# Redesigning an antibody against a translation elongation factor-like protein

Our target was a translation elongation factor-like protein from the Terrabacteria group: MTEFQVQGIKVGNVEEFRWRFMDALIRLDMSLRVGDKVQIVGPDTDFRQTIRQIRVYHEKVKRGKPGQRVWVPVEEHVRPGDAVVVISRPEEGPRQRLGSA

Our starting antibody Fv, numbered sequentially along each chain, was: VH: DVQLQESGPSLVKPSQTLSLTCSVTGDSITSDAWSWIRKFPGNRLEYMGYVSDTGFPFYNPSLKSRISITRDTSKNQYYLDLNSVTTEDTATYYCANLGGDYWGQGTLVTVSA VL: DIVLTQSPATLSVTPGNSVSLSCRASQSVRDNLHWYQQKSHESPRLLIKAANTLQSGIPSRFSGSGSGTDFTLSINSVETEDFGMYFCQQVKKLPFTFGGGTKLEIK

The two are predicted to dock like this:
């Protein structure tokens, strides 16, 4: 029984990282939502964070859709090619637990 | 060239909110991400957080919900609000860009009754 | 949080001699480490970015080396204007923590 972090679904890859702004451009193959807990992983990248903002071009969205490229603030350095994997997604009411960092 | 200048009160009473302004000249604040850093007596530096080029904030978890970093692009300024201060918040406060190339001169804030 | 430990805490040196300052990280930061100088009553001044990239306007007697967890700032032939505090900062992972500093003082 178990399982609360049972969603290990790869949703996209990092295309670009801007170290001066600490954000990453991610090309999505599957949906990404504000509130998702992700693991970002690559040859020298491995960390987890909650997604607190998603932008398509300059507009904030609650969900990035398959085929979109989205900007996401990141808490550690990432590299082009790193995989983005959703490991947990809140199931209770949308976004009640969004907080500031 | 880019220049940063901190301003605000030098003395704040315990339990009040410490509020500081960083005025940026020489470039738009939307061209960079902007940090607050403080230096305690005894030369310990603490990274407090930043506000991004799009207004998204990151805060050091050690400050929990006491900290807010905001900006006003029309004035080319960004701000620090630190709530519920104690004497342990006495420090020199610096504004800086995220990359560390530009720093303000620092402003000493003393928290005392 | 990534902890940076700087050693020694104080380093006394006669001008003209060379010194090395150590910064050790509690986990790998790859090359994402900056070095700053801070003299009395001044703001920090970025000397070295990304472990070994000397910043414009910084004298060539300053250099940085290391990667992962062990980093060194070297000053060849220390000059009187070099005395002051030196801090390392990791910029791999938020929050971007600082070391405790090394005070470089005249012997």
């Amino acid at each position: 029984m178990t399982e609360f972090q049972v969603q290990g679904i790869k949703v996209g890859n990092v295309e670009e990282f801007r170290w001066r702004f600490m954000d990453a451009l991610i090309r999505l193959d599957m949906s990404l939502r504000v509130g998702d807990k992700v693991q970002i992983v690559g040859p020298d990248t491995d960390f987890r964070q909650t997604i607190r903002q998603i932008r398509v071009y300059h507009e904030k969205v609650k969900r990035g859709k398959p085929g979109q490229r989205v900007w996401v603030p990141v808490e550690e350095h990432v590299r082009p090619g790193d995989a983005v994997v959703v490991i947990s997604r809140p199931e209770e009411g949308p976004r009640q637990r969004l907080g500031s960092a | 060239d880019v220049q940063l200048q901190e301003s605000g009160p030098s003395l704040v009473k315990p339990s009040q909110t410490l509020s500081l302004t960083c005025s940026v000249t020489g470039d738009s604040i939307t061209s960079d991400a902007w940090s607050w850093i403080r230096k305690f007596p005894g030369n310990r530096l603490e990274y407090m957080g930043y506000v991004s080029d799009t207004g998204f904030p990151f805060y050091n978890p050690s400050l929990k919900s006491r900290i807010s970093i905001t900006r006003d692009t029309s004035k080319n300024q960004y701000y620090l609000d630190l709530n519920s201060v104690t004497t342990e918040d006495t420090a020199t406060y610096y504004c800086a860009n995220l990359g560390g190339d530009y720093w303000g001169q620092g402003t000493l804030v003393t928290v005392s009754a | 949080d990534i902890v940076l430990t700087q050693s020694p805490a104080t380093l006394s040196v006669t001008p003209g001699n060379s010194v090395s300052l150590s910064c050790r990280a509690s986990q790998s930061v790859r090359d994402n480490l900056h070095w700053y100088q801070q003299k009395s009553h001044e703001s920090p001044r970025l000397l070295i970015k990304a472990a070994n990239t000397l910043q414009s306007g910084i004298p060539s007697r300053f250099s940085g080396s290391g990667s992962g967890t062990d980093f060194t700032l070297s000053i060849n032939s220390v000059e009187t204007e070099d005395f002051g505090m030196y801090f390392c900062q990791q910029v791999k992972k938020l929050p971007f923590t600082f070391g405790g500093g090394t005070k470089l003082e005249i012997k």

Let's begin with the site. On the target, a hydrophobic pair, F21 and M22, lay beside R18 and R20, and the heavy chain met this stretch along with R52, Q53 and P73. The light chain faced the target's D44 and its loop from E75 to H77.

Every structure and outcome here came from computation, and no binding was measured. Each design was built on the template, meaning the best design up to then.

## Heavy-chain F56T and light-chain R30H

According to the prediction, heavy-chain F56T with light-chain R30H bound far worse than the template. F56 had rested against target R52, Q53 and P73, and R30 had formed a salt bridge with target D44. The variant could not be placed reliably, so we can only infer that a broad ring and a charge were missed.

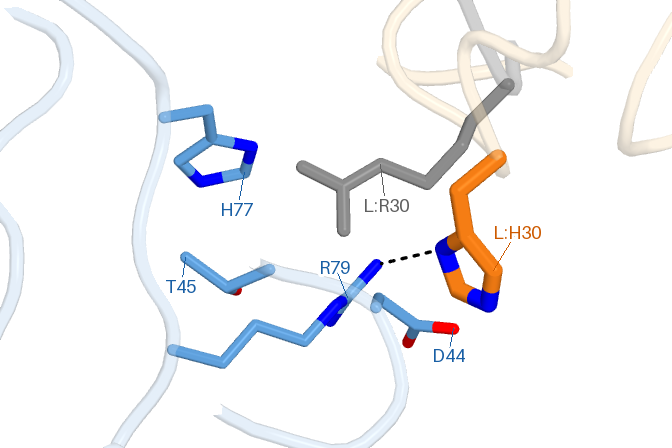
Light-chain R30H beside target D44, T45, H77 and R79, with the old side chain gray, the new one orange and the target blue. Throughout, dashed lines are the polar contacts of just the one model drawn; the discussion ignores those that don't recur across predictions.

## Heavy-chain L98W and light-chain K92T

The design carrying heavy-chain L98W and light-chain K92T was a much weaker predicted binder than the template. L98 had nestled against target F21 and M22, while K92 paired with target E76. No dependable pose emerged; tryptophan may have been too bulky, and threonine offered no charge.

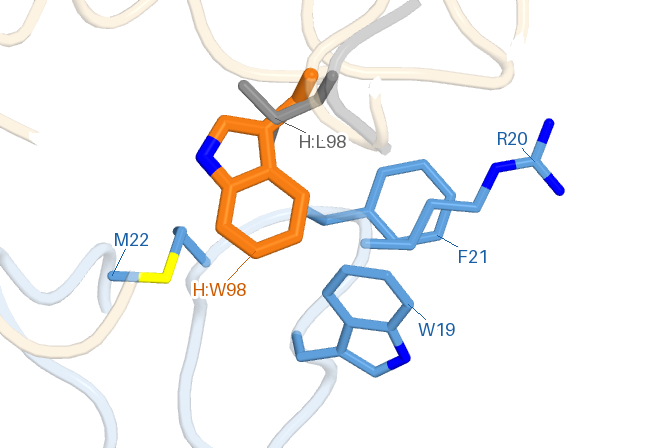
Heavy-chain L98W with target W19, R20, F21 and M22.

## Heavy-chain A33P and light-chain L94T

If heavy-chain A33P and light-chain L94T went ahead, the template was expected to remain the better binder. Proline still touched target F21. Threonine kept the backbone hydrogen bond to target E75 and added another, but lost leucine's contact with M22. Heavy-chain L98 also left F21 and M22, and heavy-chain D53 lost its salt bridge to target R18, suggesting a loosened core.

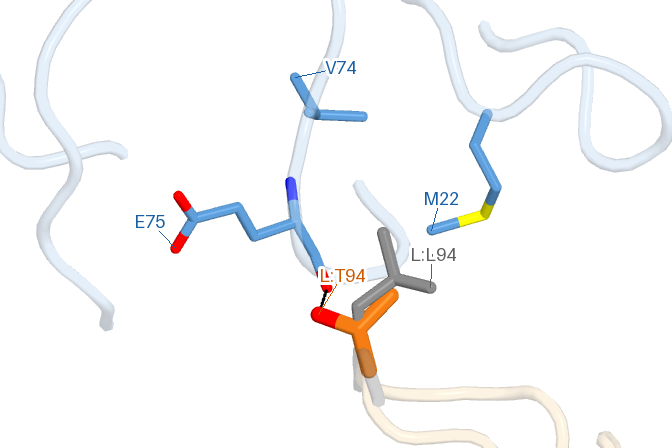
Light-chain L94T with target M22, V74 and E75.

## Heavy-chain D32E and light-chain K93Q

The prediction had heavy-chain D32E with light-chain K93Q binding far worse than the template. D32 had paired with target R20, and K93 with target E76. Glutamate kept the charge but lengthened the reach, while glutamine was neutral. The resulting complex was too uncertain to interpret.

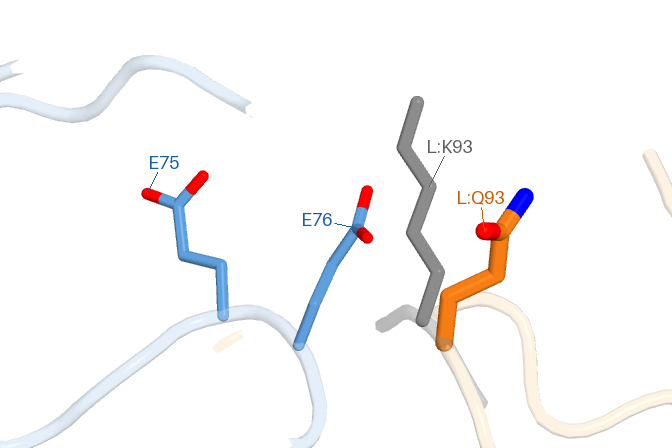
Light-chain K93Q with target E75 and E76.

## Heavy-chain D32N and light-chain K93S

Heavy-chain D32N with light-chain K93S made a much weaker modelled binder than the template. Neutralizing both positions ruled out those same salt bridges, a plausible cost, although there was no trustworthy pose to inspect.

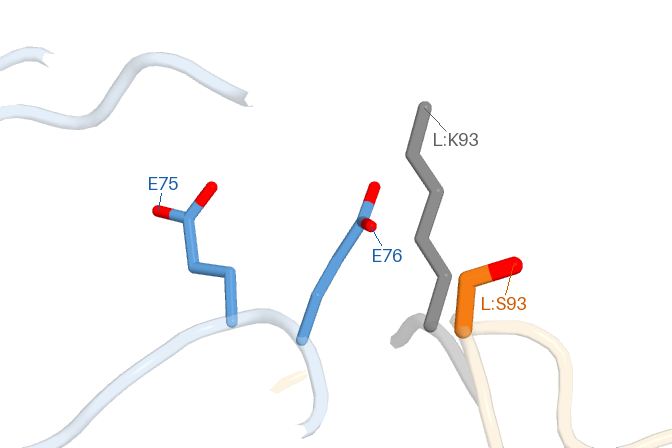
Light-chain K93S with target E75 and E76.

## Light-chain R30N and N32I

With light-chain R30N and N32I in place, the template was predicted to be by far the better binder. Asparagine only grazed target D44, and isoleucine touched target H77 without the former hydrogen bond. Farther away, heavy-chain A33 and D53 lost target F21 and R18 respectively, so the disturbance apparently spread.

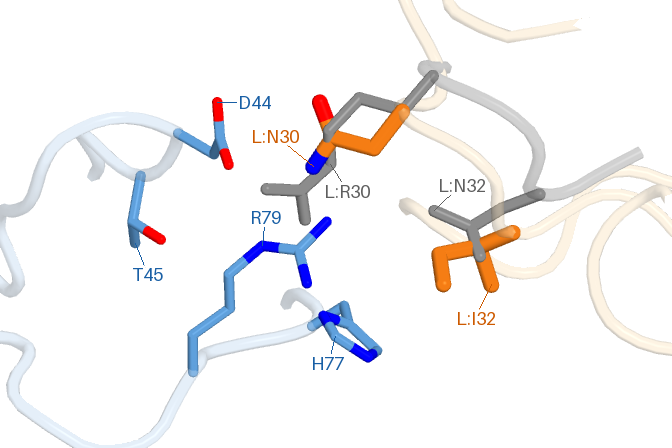
Light-chain R30N and N32I with target D44, T45, H77 and R79.

## Heavy-chain F56W and F58L

By the prediction, heavy-chain F56W with F58L bound far worse than the template, and its position on the target was unresolved. F58 had merely brushed target R52. Perhaps the larger ring at 56 fitted poorly against target R52, Q53 and P73, or F58 had supported the loop.

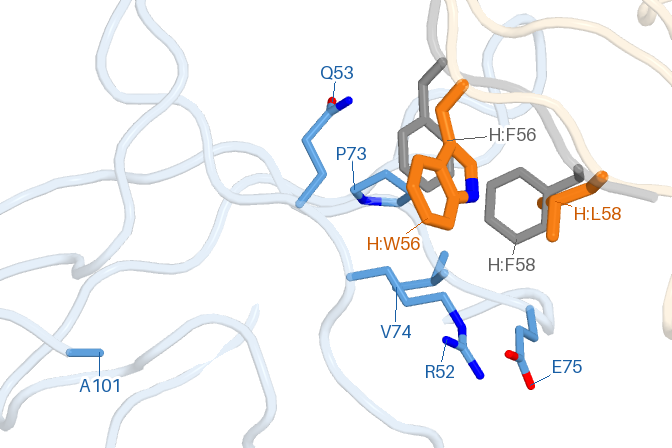
Heavy-chain F56W and F58L with target R52, Q53, P73, V74, E75 and A101.

## Light-chain R30L and N32L

The design with light-chain R30L and N32L was a stronger predicted binder, and it became the template. The leucines lay against target D44 and H77, giving up the old polar bonds there. Light-chain V91's hydrogen bond to H77 and K93's salt bridge to target E76 went too.

Why might that pay? R30 had sat near the like-charged target R79, and leucine plausibly removed that repulsion while preserving close contact. Asparagine had removed the charge as well, but hardly reached D44.

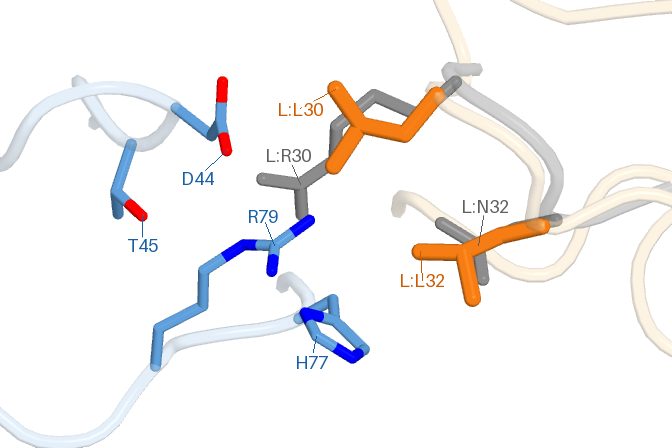
Light-chain R30L and N32L with target D44, T45, H77 and R79.

## Heavy-chain D32G and D53A

If heavy-chain D32G and D53A were adopted, the new template was expected to remain much the better binder. The salt bridges to target R20 and R18 disappeared, and heavy-chain L98 left target F21 and M22. A new backbone bond to R20 and light-chain K93's restored salt bridge apparently could not compensate.

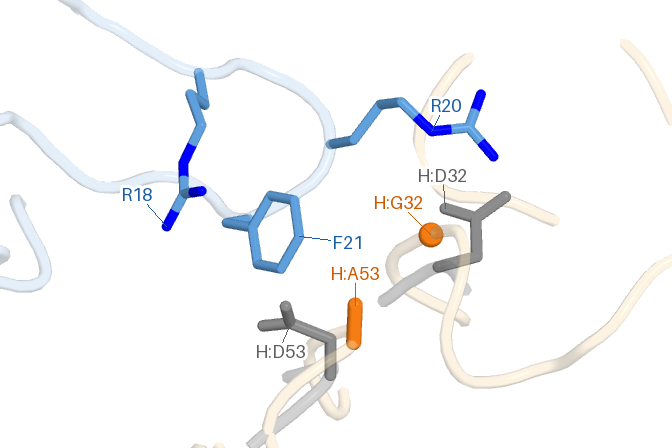
Heavy-chain D32G and D53A with target R18, R20 and F21.

## Heavy-chain A33Q and F56N

According to the prediction, heavy-chain A33Q with F56N bound far worse than the template. No convincing complex formed. Glutamine may have crowded target R20 and F21, which alanine had just skimmed, and asparagine lacked the ring that had covered target P73.

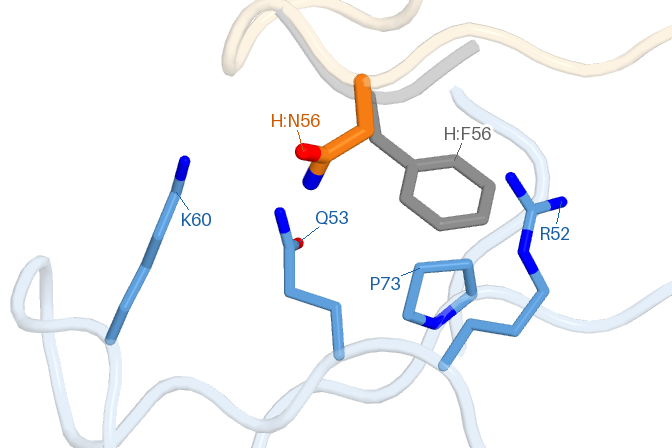
Heavy-chain F56N, laid onto the earlier design's pose, with target R52, Q53, K60 and P73.

## Heavy-chain P57S and light-chain L94V

Heavy-chain P57S with light-chain L94V was about as effective a predicted binder as the template, which we kept. The backbone hydrogen bonds to target R52 and E75 survived, as they could with different side chains. Valine lost target M22, perhaps offset by new hydrogen bonds from heavy-chain T54 to target Q53 and K60.

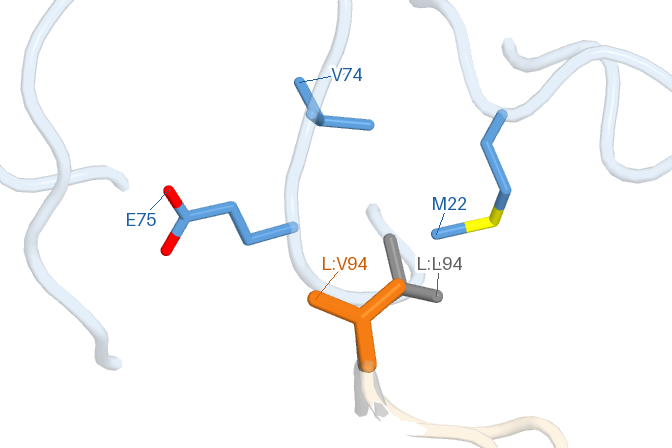
Light-chain L94V with target M22, V74 and E75.

## Heavy-chain L98V and light-chain L30H

Had heavy-chain L98V and light-chain L30H gone ahead, the template would have been much the better predicted binder. Histidine still touched target D44, but the shorter valine met target R20 instead of F21 and M22, and heavy-chain P57 lost target R52. Despite new contacts elsewhere, the hydrophobic patch seemed less well filled.

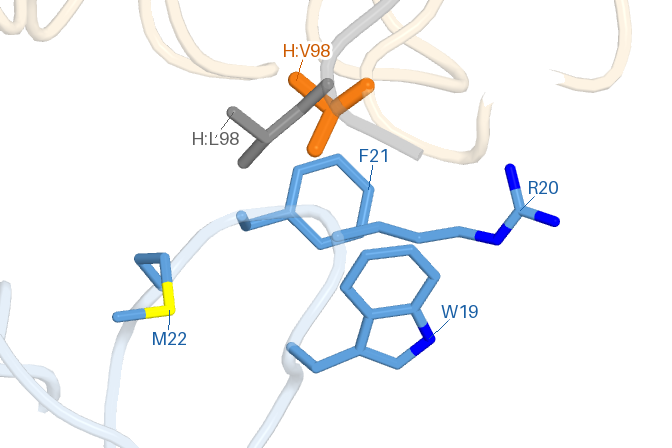
Heavy-chain L98V with target W19, R20, F21 and M22.

## Heavy-chain D53N and light-chain K93M

The prediction had heavy-chain D53N with light-chain K93M binding far worse than the template. Both retained their contacts, with target F21 and E76 respectively, but the salt bridge to target R18 vanished. That bridge probably outweighed aspartate's repulsion from target D23, though methionine may have contributed.

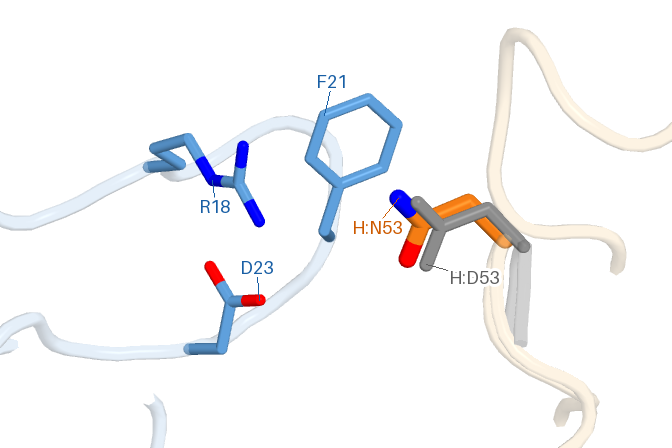
Heavy-chain D53N with target R18, F21 and D23.

## Light-chain K93H and L94Y

Light-chain K93H with L94Y gave a much weaker modelled binder than the template, with no settled pose. Lysine had lain along target E76, and leucine against target M22 and E75. Adjacent rings may have been too much for that space.

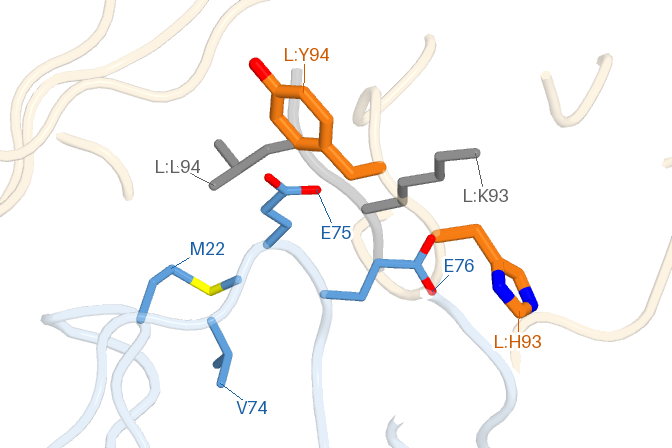
Light-chain K93H and L94Y with target M22, V74, E75 and E76.

## Heavy-chain S31G and T54A

If heavy-chain S31G and T54A went ahead, the template was expected to stay far ahead. S31 had only grazed target R20 and F21, and T54 had leaned on target R55. Those modest contacts did not readily explain why the variant's placement became unreliable.

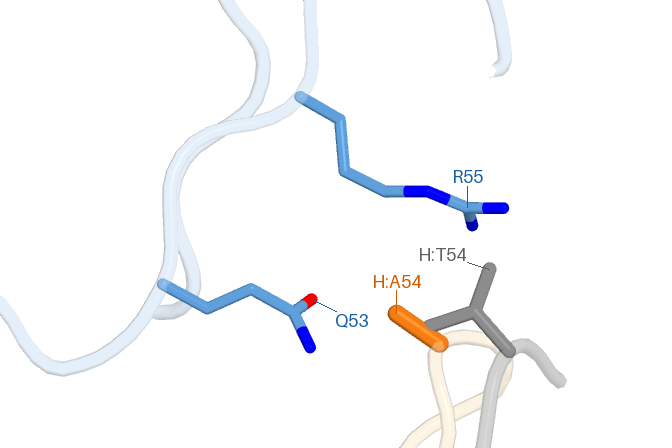
Heavy-chain T54A with target Q53 and R55.

## Heavy-chain S52N and G55D

According to the prediction, heavy-chain S52N with G55D bound better, and this design became the template. Neither original residue had touched the target consistently; now asparagine just brushed target F21, and aspartate made no lasting contact. Their neighbors gained, however: heavy-chain Y50 met target M22, and T54 hydrogen-bonded to target Q53. The benefit was probably indirect, through the shape of CDR-H2.

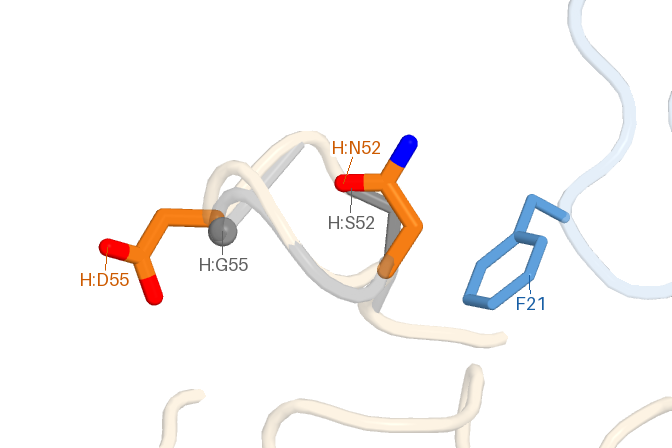
Heavy-chain S52N and G55D with target F21.

## Heavy-chain D101Y and light-chain K92S

Heavy-chain D101Y with light-chain K92S was a much weaker predicted binder than that template. Tyrosine traded a salt bridge with target R20 for contact with target W19. Serine kept the backbone bond to target H77 but lost the bridge to E76. Light-chain K93 took up that pairing, which suggested that R20 was the greater loss, though heavy-chain P57 also let go of target R52.

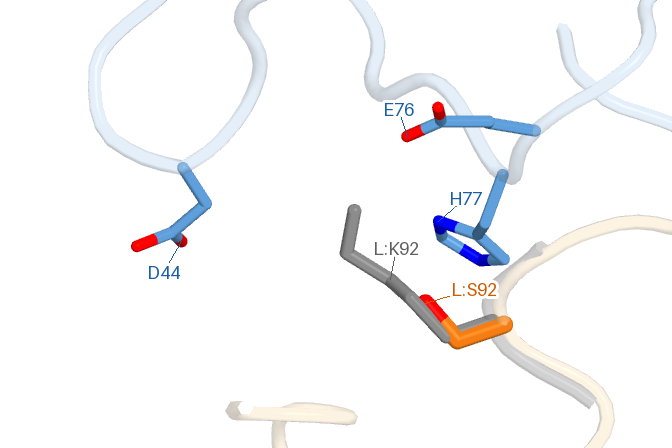
Light-chain K92S with target D44, E76 and H77.

## What this target wants from a binder

The best design carried light-chain R30L and N32L with heavy-chain S52N and G55D, and was predicted to bind far better than the start: VH: DVQLQESGPSLVKPSQTLSLTCSVTGDSITSDAWSWIRKFPGNRLEYMGYVNDTDFPFYNPSLKSRISITRDTSKNQYYLDLNSVTTEDTATYYCANLGGDYWGQGTLVTVSA VL: DIVLTQSPATLSVTPGNSVSLSCRASQSVLDLLHWYQQKSHESPRLLIKAANTLQSGIPSRFSGSGSGTDFTLSINSVETEDFGMYFCQQVKKLPFTFGGGTKLEIK

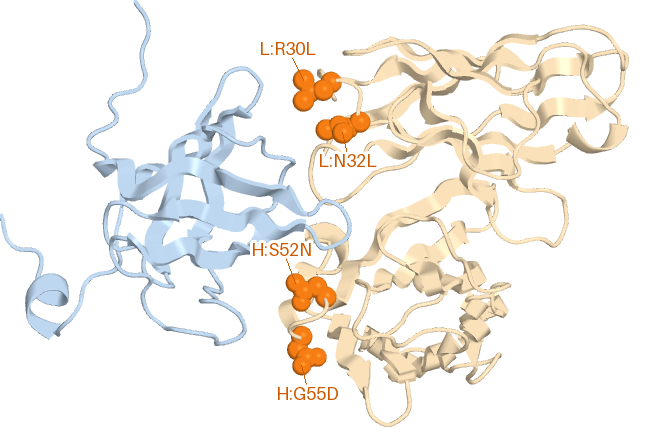
The final complex, with the target pale blue, the binder pale orange and the replaced side chains as orange spheres.

Replacements always came in pairs, so the lessons for single positions are inferences. The predictions favored covering target F21 and M22 with heavy-chain L98, A33 and Y50 and light-chain L94 and F96, and keeping heavy-chain F56 against target R52, Q53 and P73. They favored aspartates at heavy-chain 32, 53 and 101 for target R18 and R20, and lysine at light-chain 92 for target E76.

Toward target D44 and H77, they preferred leucines at light-chain 30 and 32, while heavy-chain N52 and D55 seemed to help from behind the interface. The things to avoid, on these predictions, were neutralizing the aspartates facing the target's arginines, resizing heavy-chain 56 or 98, and putting rings at light-chain 93 and 94 together.